# Reading a nanobody interface, one substitution at a time

A histidine on a loop of the target, a DUF3888 domain-containing protein from Bacillales, sits in a site that mixes hydrophobic and charged side chains. The binder designed against it is a 119-residue nanobody (VHH).

Target sequence: MRRPSILLVSITLLFLITTKVYSQDELTREKLLEETLLVRFDPTILEITDKLFMCERIIDIKRVDGDRKHEITIEVVTFEQAHSPPYDLFRITLIDTPSEINVINVKRARNLSTEQLNKHCGFKEGDM

Starting nanobody: EVQLLESGGGLVQPGGSLRLSCAASGRIFRIWIMAWFRQAPGKERELVSEISIAGRANYADSVKGRFTISRDNSKNTLYLQMNSLKPEDTAVYYCNALIQVDDETSDYWGQGTLVTVSS

In silico complex, binder last:
Amino acid sequence: MRRPSILLVSITLLFLITTKVYSQDELTREKLLEETLLVRFDPTILEITDKLFMCERIIDIKRVDGDRKHEITIEVVTFEQAHSPPYDLFRITLIDTPSEINVINVKRARNLSTEQLNKHCGFKEGDM
Amino acid sequence: EVQLLESGGGLVQPGGSLRLSCAASGRIFRIWIMAWFRQAPGKERELVSEISIAGRANYADSVKGRFTISRDNSKNTLYLQMNSLKPEDTAVYYCNALIQVDDETSDYWGQGTLVTVSS
């Protein structure tokens, strides 16, 4: 009297469970915190750039005077209609407090090359 | 893996309305921009409207005041409300999106939906 191995079913199920966990992308706590801050700053960024933008990221955060005042540096890439060039890099430094957001510096690099765009955005050449 | 699927095209009388939809599916981290393009027979593909992740929209001059773009980020779905349609709006309408998958950002295109405004 032979029964199909419960071990084969268990091994297959374990493999499927492991594959699902391994193949799923998880949003890290750090990425979610960054996203939360960037959403807060979107209106301020849009006022500065006066253009649609992509590839928004926080590149630096510093405490300034205790735990309620931070200097934050954000990069975005702006574009023209239809995701078209020129692509400009904005680097915006602001002071964030519970009561206000103050922009203290804005730098703009105009007309990024394809290589610079790919570096800042992970943009795949050839999809255009 | 990532797919854009348009719907809502069809035949309509001049002055009529249509609502296009585009659903994005697959492994998507973030959609930076969604857009509608159109291509009429014998013409180049042109931008109709685009909308950023933050909800700021742009429109081609030929559709301003008649078309409204919107996106639902919870469903990764793009809409185009087309009112006061003209024979000149007859085209295949394409969904386009600038999508981040993992650390890579690329343009993706749907297969299009035909809108015919009868003369």

All structures here are modelled, and all effects on binding are predicted from those models rather than measured. Numbering is sequential along each chain, not by an antibody scheme. Each mutant makes one substitution in the working design, the best nanobody so far.

## V101R

The binder's Val101, in CDR3, has no steady partner on the target. Is V101R better, worse or a tie?

Worse, by prediction, so valine stays. Arginine finds no steady partner either, and the contacts do not explain the loss.

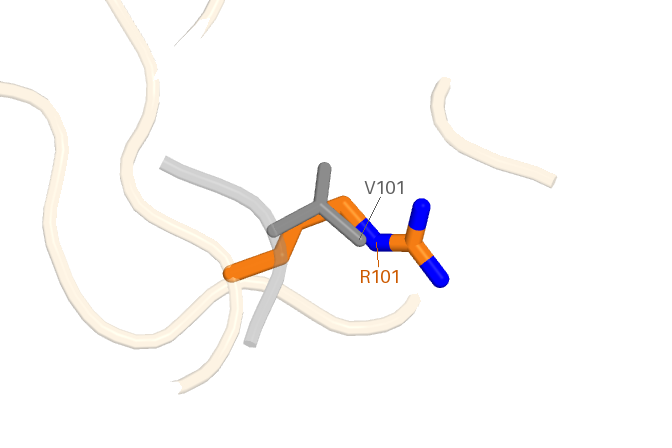
V101R, with the old side chain gray and the new one orange; target residues, otherwise blue, are too distant to be drawn. Only one of the repeated predictions is pictured each time, with dashes for its possible hydrogen bonds; the text goes by what most predictions agree on, which may be fewer bonds.

## R56G

The binder's Arg56, in CDR2, rests against target Leu46 and Leu52. How does R56G affect binding?

Predicted binding improves, and Gly56 enters the working design. Glycine only grazes target Leu52. Binder Tyr59 gains a backbone hydrogen bond to target Gln81, while binder Glu50 loses its packing against target Leu52. Removing a long, charged side chain from a hydrophobic patch may let CDR2 settle more comfortably.

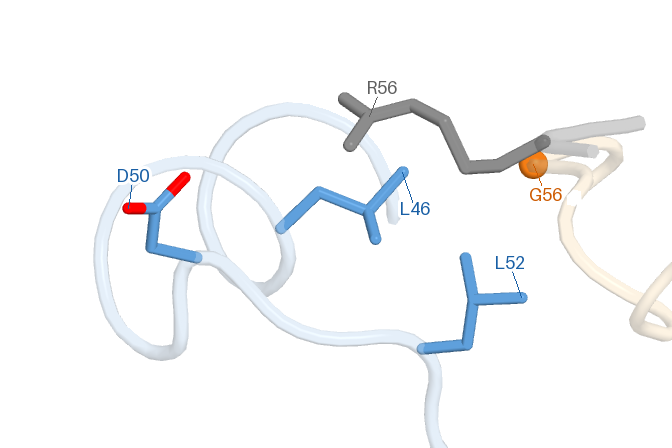
R56G beside target Leu46, Asp50 and Leu52.

## S52N

The binder's Ser52, in CDR2, only brushes target Leu52 and Phe53. Would binding suffer with S52N?

No, it is predicted to improve, and Asn52 is carried forward. Asparagine packs against target Leu52 and hydrogen-bonds to the backbone of Phe53. Its amide probably reaches a partner that the shorter serine cannot.

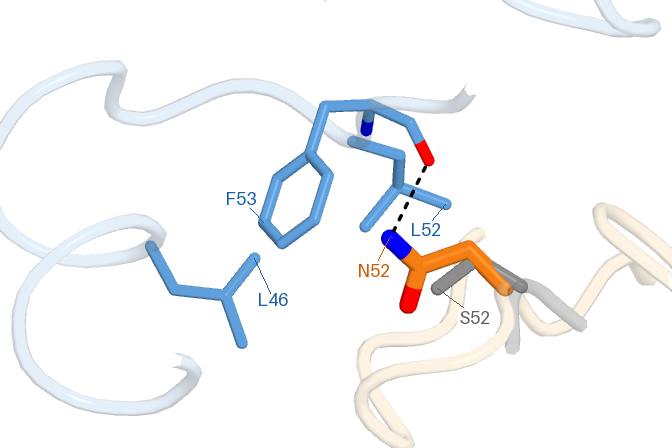
S52N beside target Leu46, Leu52 and Phe53.

## N52T

Binder Asn52 now engages target Leu52 and the Phe53 backbone. Is N52T at least as good as the working design?

No, its predicted binding falls short, so asparagine stays. Threonine contacts target Leu52 and Phe79 but lacks the hydrogen bond, which likely matters more. Elsewhere, binder Glu50 loses its packing against target Gln81, and binder Glu104 moves away from the like-charged target Asp127.

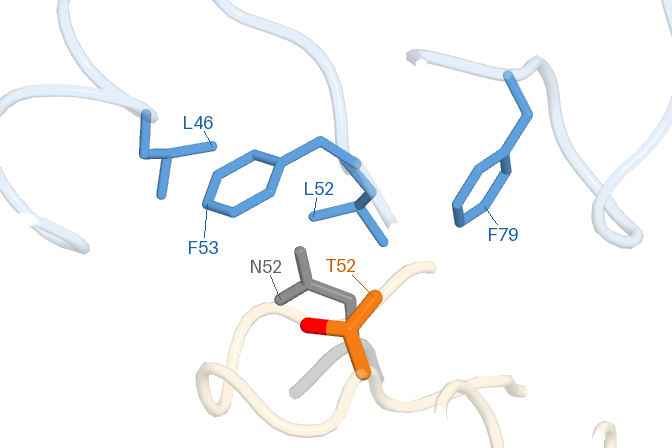
N52T with target Leu52, Phe53 and Phe79.

## E104L

The binder's Glu104, in CDR3, lies against target Lys124 and forms a salt bridge with it, close to the negatively charged target Asp127. Is E104L a good or bad idea for binding?

A bad one: predicted binding drops sharply, and glutamate stays. The nanobody adopts a different pose, in which the leucine merely skims target Asp50. Losing a polar partner for target Lys124 may unseat CDR3.

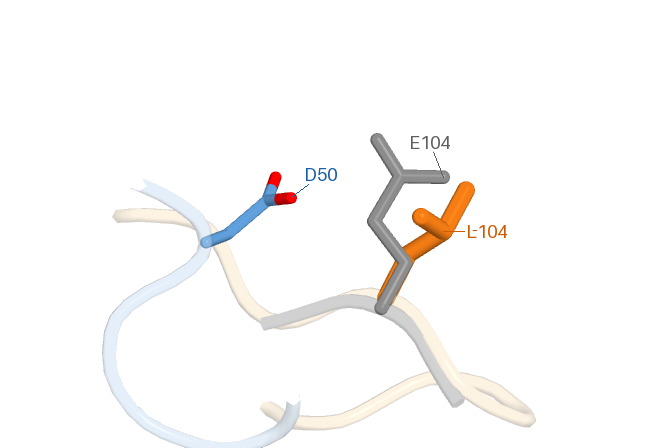
E104L near target Asp50, with the earlier binder superimposed on the mutant's pose.

## L98I

The binder's Leu98, in CDR3, nestles against target Phe123 and Met128. How would the affinity of an L98I mutant compare?

It is predicted to be higher, and Ile98 joins the working design. Isoleucine keeps target Phe123 and trades Met128 for His83, the loop histidine. Branching nearer the backbone may fit these two rings better.

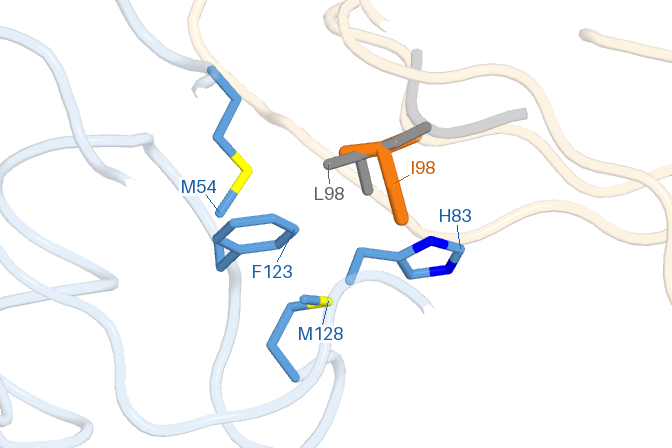
L98I among target Met54, His83, Phe123 and Met128.

## R27N

The binder's Arg27, in CDR1, forms a salt bridge with target Asp25 and a hydrogen bond to the Gln24 backbone. Does R27N come out better, worse or level?

Far worse in the prediction, so arginine stays. Asparagine makes no lasting contact, and binder Phe29 loses target Leu27. The short, neutral side chain probably lacks the reach and charge to secure this edge.

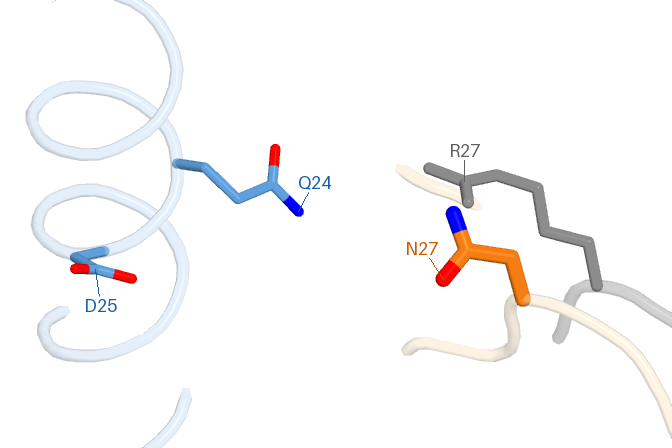
R27N with target Gln24 and Asp25.

## W32L

The binder's Trp32, in CDR1, lies across target Met54, Cys55 and Glu56. What does W32L do to binding?

It impairs predicted binding, and tryptophan is retained. Leucine reaches only target Met54, and binder Ala54 loses target Leu46. The broad indole ring seems to cover a surface that leucine cannot.

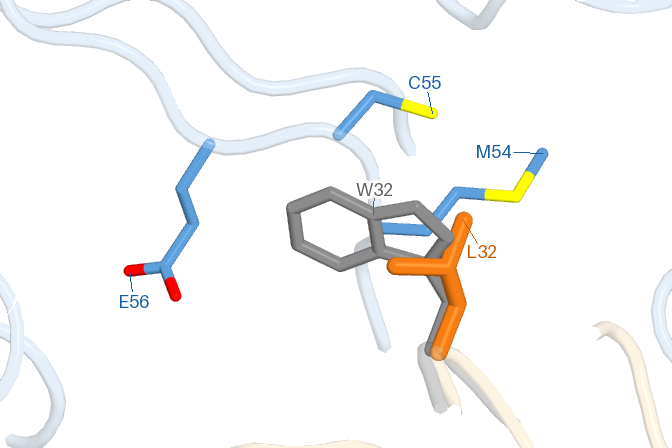
W32L beside target Met54, Cys55 and Glu56.

## Y59S

The binder's Tyr59, in CDR2, hydrogen-bonds through its backbone to target Gln81. Would Y59S hurt binding?

No, binding is expected to hold steady, and the working design is unchanged. Serine makes only glancing contact with target Gln81, suggesting that neither the ring nor that hydrogen bond contributes much.

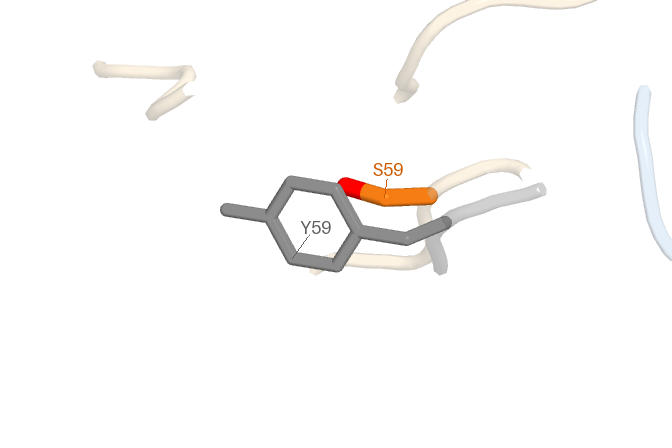
Y59S, with no target residue near enough to be drawn.

## S106T

The binder's Ser106, in CDR3, lightly touches target Phe123 and Asp127. Does S106T at least match the working design?

No, it falls short in modelled binding, so serine stays. Threonine makes the same faint contacts, while binder Phe29, over in CDR1, loses target Leu27. The local contacts offer no explanation.

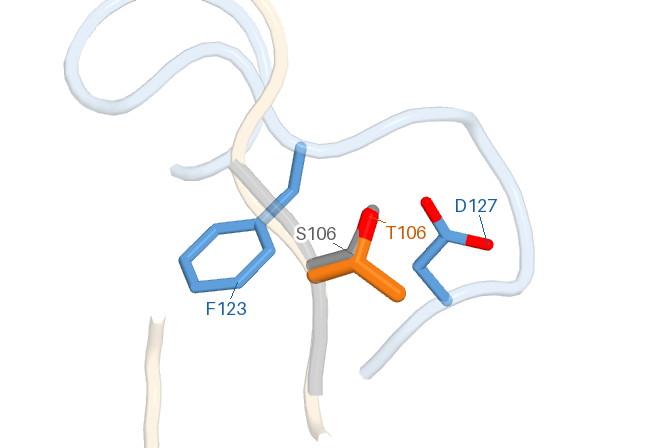
S106T near target Phe123 and Asp127.

## R27I

Binder Arg27 holds target Asp25 and the Gln24 backbone. Is R27I a good or bad move?

A bad one, with a large predicted drop, and arginine remains. The mutant cannot be placed reliably on the target, so its contacts are unknown. Like asparagine, isoleucine cannot form the salt bridge, a plausible cause of both losses.

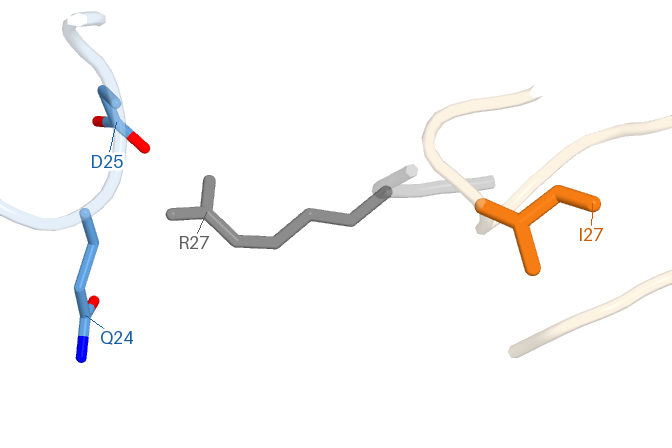
R27I superimposed on the earlier design's pose, with target Gln24 and Asp25.

## N58V

The binder's Asn58, in CDR2, sits against target Leu52 and Gln81. How would affinity compare with N58V as the only change?

Computed affinity is about the same, and asparagine stays. Valine keeps target Leu52 but not Gln81, which also loses its hydrogen bond from binder Tyr59. These particular links appear dispensable.

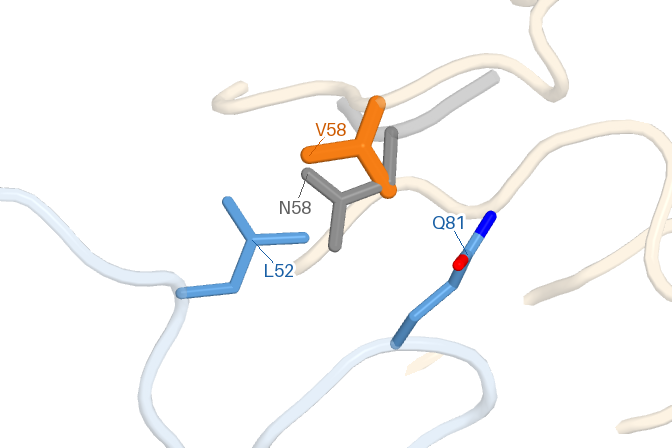
N58V beside target Leu52 and Gln81.

## E104Q

Binder Glu104 meets target Lys124 through both packing and a salt bridge. Is E104Q better, worse or a tie?

A predicted tie, so glutamate stays. Glutamine still lies against the lysine and now hydrogen-bonds to it. Set beside the leucine mutant, this suggests that the position needs polarity more than charge.

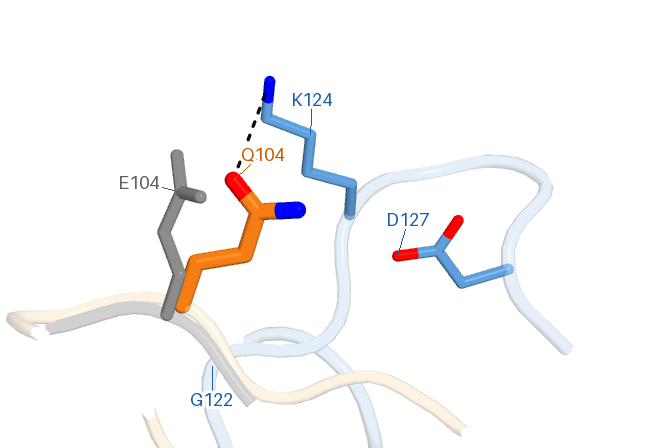
E104Q with target Gly122, Lys124 and Asp127.

## I33T

The binder's Ile33, in CDR1, fits among target Met54, Phe79 and His83. What is the binding outcome of I33T?

Predicted binding weakens, and isoleucine is kept. Threonine retains only target Phe79. Binder Glu50 loses its packing against target Ala82, and binder Tyr59 its bond to target Gln81. A smaller, polar residue probably underfills this largely hydrophobic pocket.

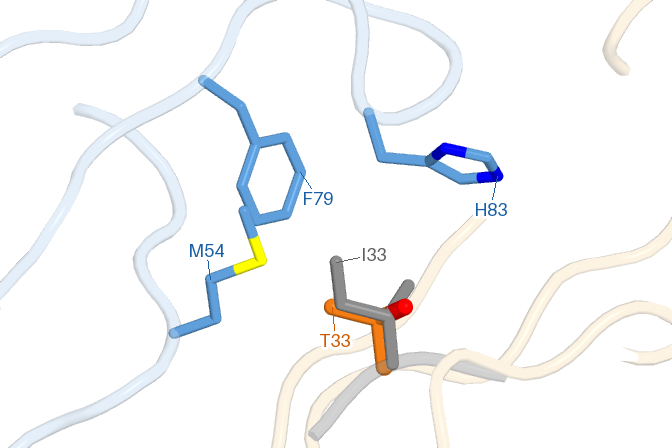
I33T among target Met54, Phe79 and His83.

## I33M

Binder Ile33 again starts in contact with target Met54, Phe79 and His83. Would binding suffer with I33M?

Yes, it is predicted to suffer, so isoleucine stays. Methionine touches target Phe79 and His83 but misses Met54, and binder Glu50 loses its packing against target Ala82. With threonine also worse, isoleucine's shape seems to matter alongside its hydrophobicity.

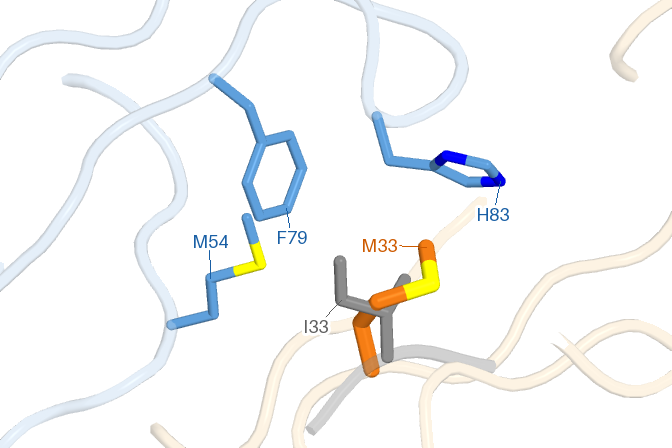
I33M among target Met54, Phe79 and His83.

## E50S

The binder's Glu50, in CDR2, lies against target Gln81 and Ala82, hydrogen-bonding to the Ala82 and His83 backbones and the His83 side chain. Does E50S measure up to the working design?

No, predicted binding falls far short, and glutamate stays. No trustworthy bound arrangement emerges for the mutant. Serine is presumably too short to replace the carboxylate's network around the histidine loop.

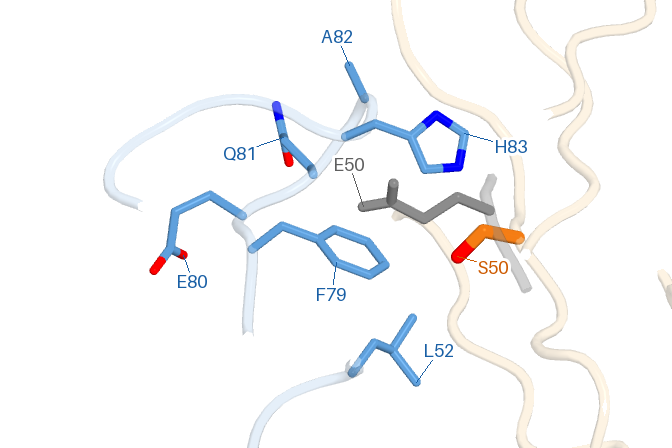
E50S with target residues including Gln81, Ala82 and His83.

## I53V

The binder's Ile53, in CDR2, just grazes target Glu56. Is I53V a good or bad idea?

A bad one: modelled binding drops, and isoleucine remains. Valine brushes target Asp42, Phe53 and Glu56, while binder Arg30 loses its salt bridge with target Glu35. The cost may therefore be indirect.

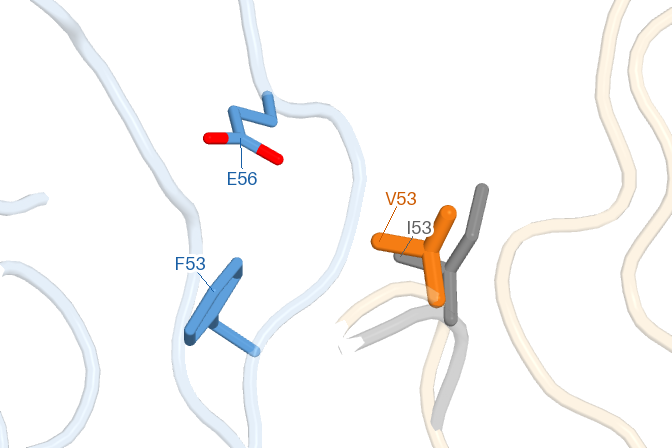
I53V near target Phe53 and Glu56.

## E104D

Binder Glu104 leans on target Lys124 and pairs with its charge. How would the affinity of an E104D mutant compare?

Predicted affinity is comparable, and the working design stands. Aspartate preserves both the packing and the salt bridge, so a shorter polar side chain apparently serves as well.

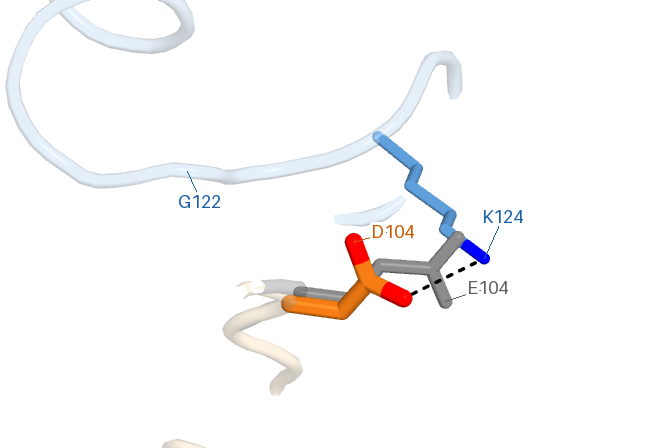
E104D with target Gly122 and Lys124.

## S52N/R56G/L98I

The best design overall carries S52N/R56G/L98I. It is predicted to bind far better than the starting nanobody, and its interface is modelled with confidence.

Final nanobody: EVQLLESGGGLVQPGGSLRLSCAASGRIFRIWIMAWFRQAPGKERELVSEINIAGGANYADSVKGRFTISRDNSKNTLYLQMNSLKPEDTAVYYCNAIIQVDDETSDYWGQGTLVTVSS

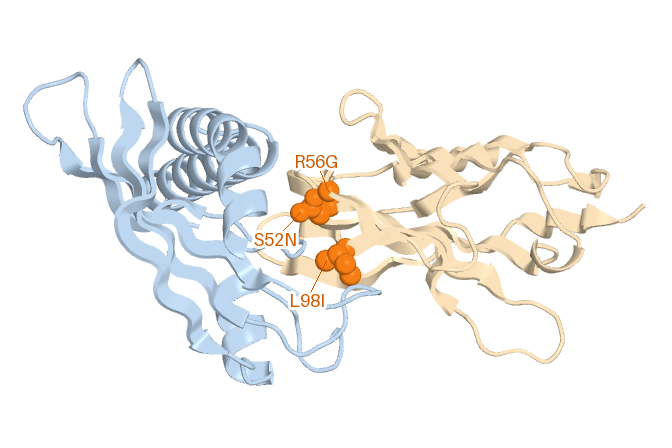
The final complex, with the target pale blue, the binder pale orange and the S52N/R56G/L98I positions as orange spheres.

## What this target wants from a binder

The predictions favor a binder that surrounds target His83. Binder Glu50 supplies hydrogen bonds there, while isoleucines at 33 and 98 provide branched hydrophobic packing. Binder Phe37, Leu47 and Asn96 also contact that loop, though their contributions are untested.

Elsewhere on the binder, the predictions favor Arg27 opposite target Asp25, and the broad ring of Trp32 across target Met54 to Glu56. CDR2 does best with Asn52 reaching the target's backbone and with glycine rather than arginine at 56. Position 104 needs a polar partner for target Lys124, whether glutamate, aspartate or glutamine. Positions 58 and 59 tolerate the substitutions tried.

The changes most worth avoiding, by predicted cost, are replacing binder Arg27 with a shorter neutral residue, trimming Glu50 to serine and putting leucine at 104. Smaller penalties follow from shrinking Trp32 or reshaping Ile33. Even binder positions with little or no target contact, such as 53, 101 and 106, cannot be assumed free to change.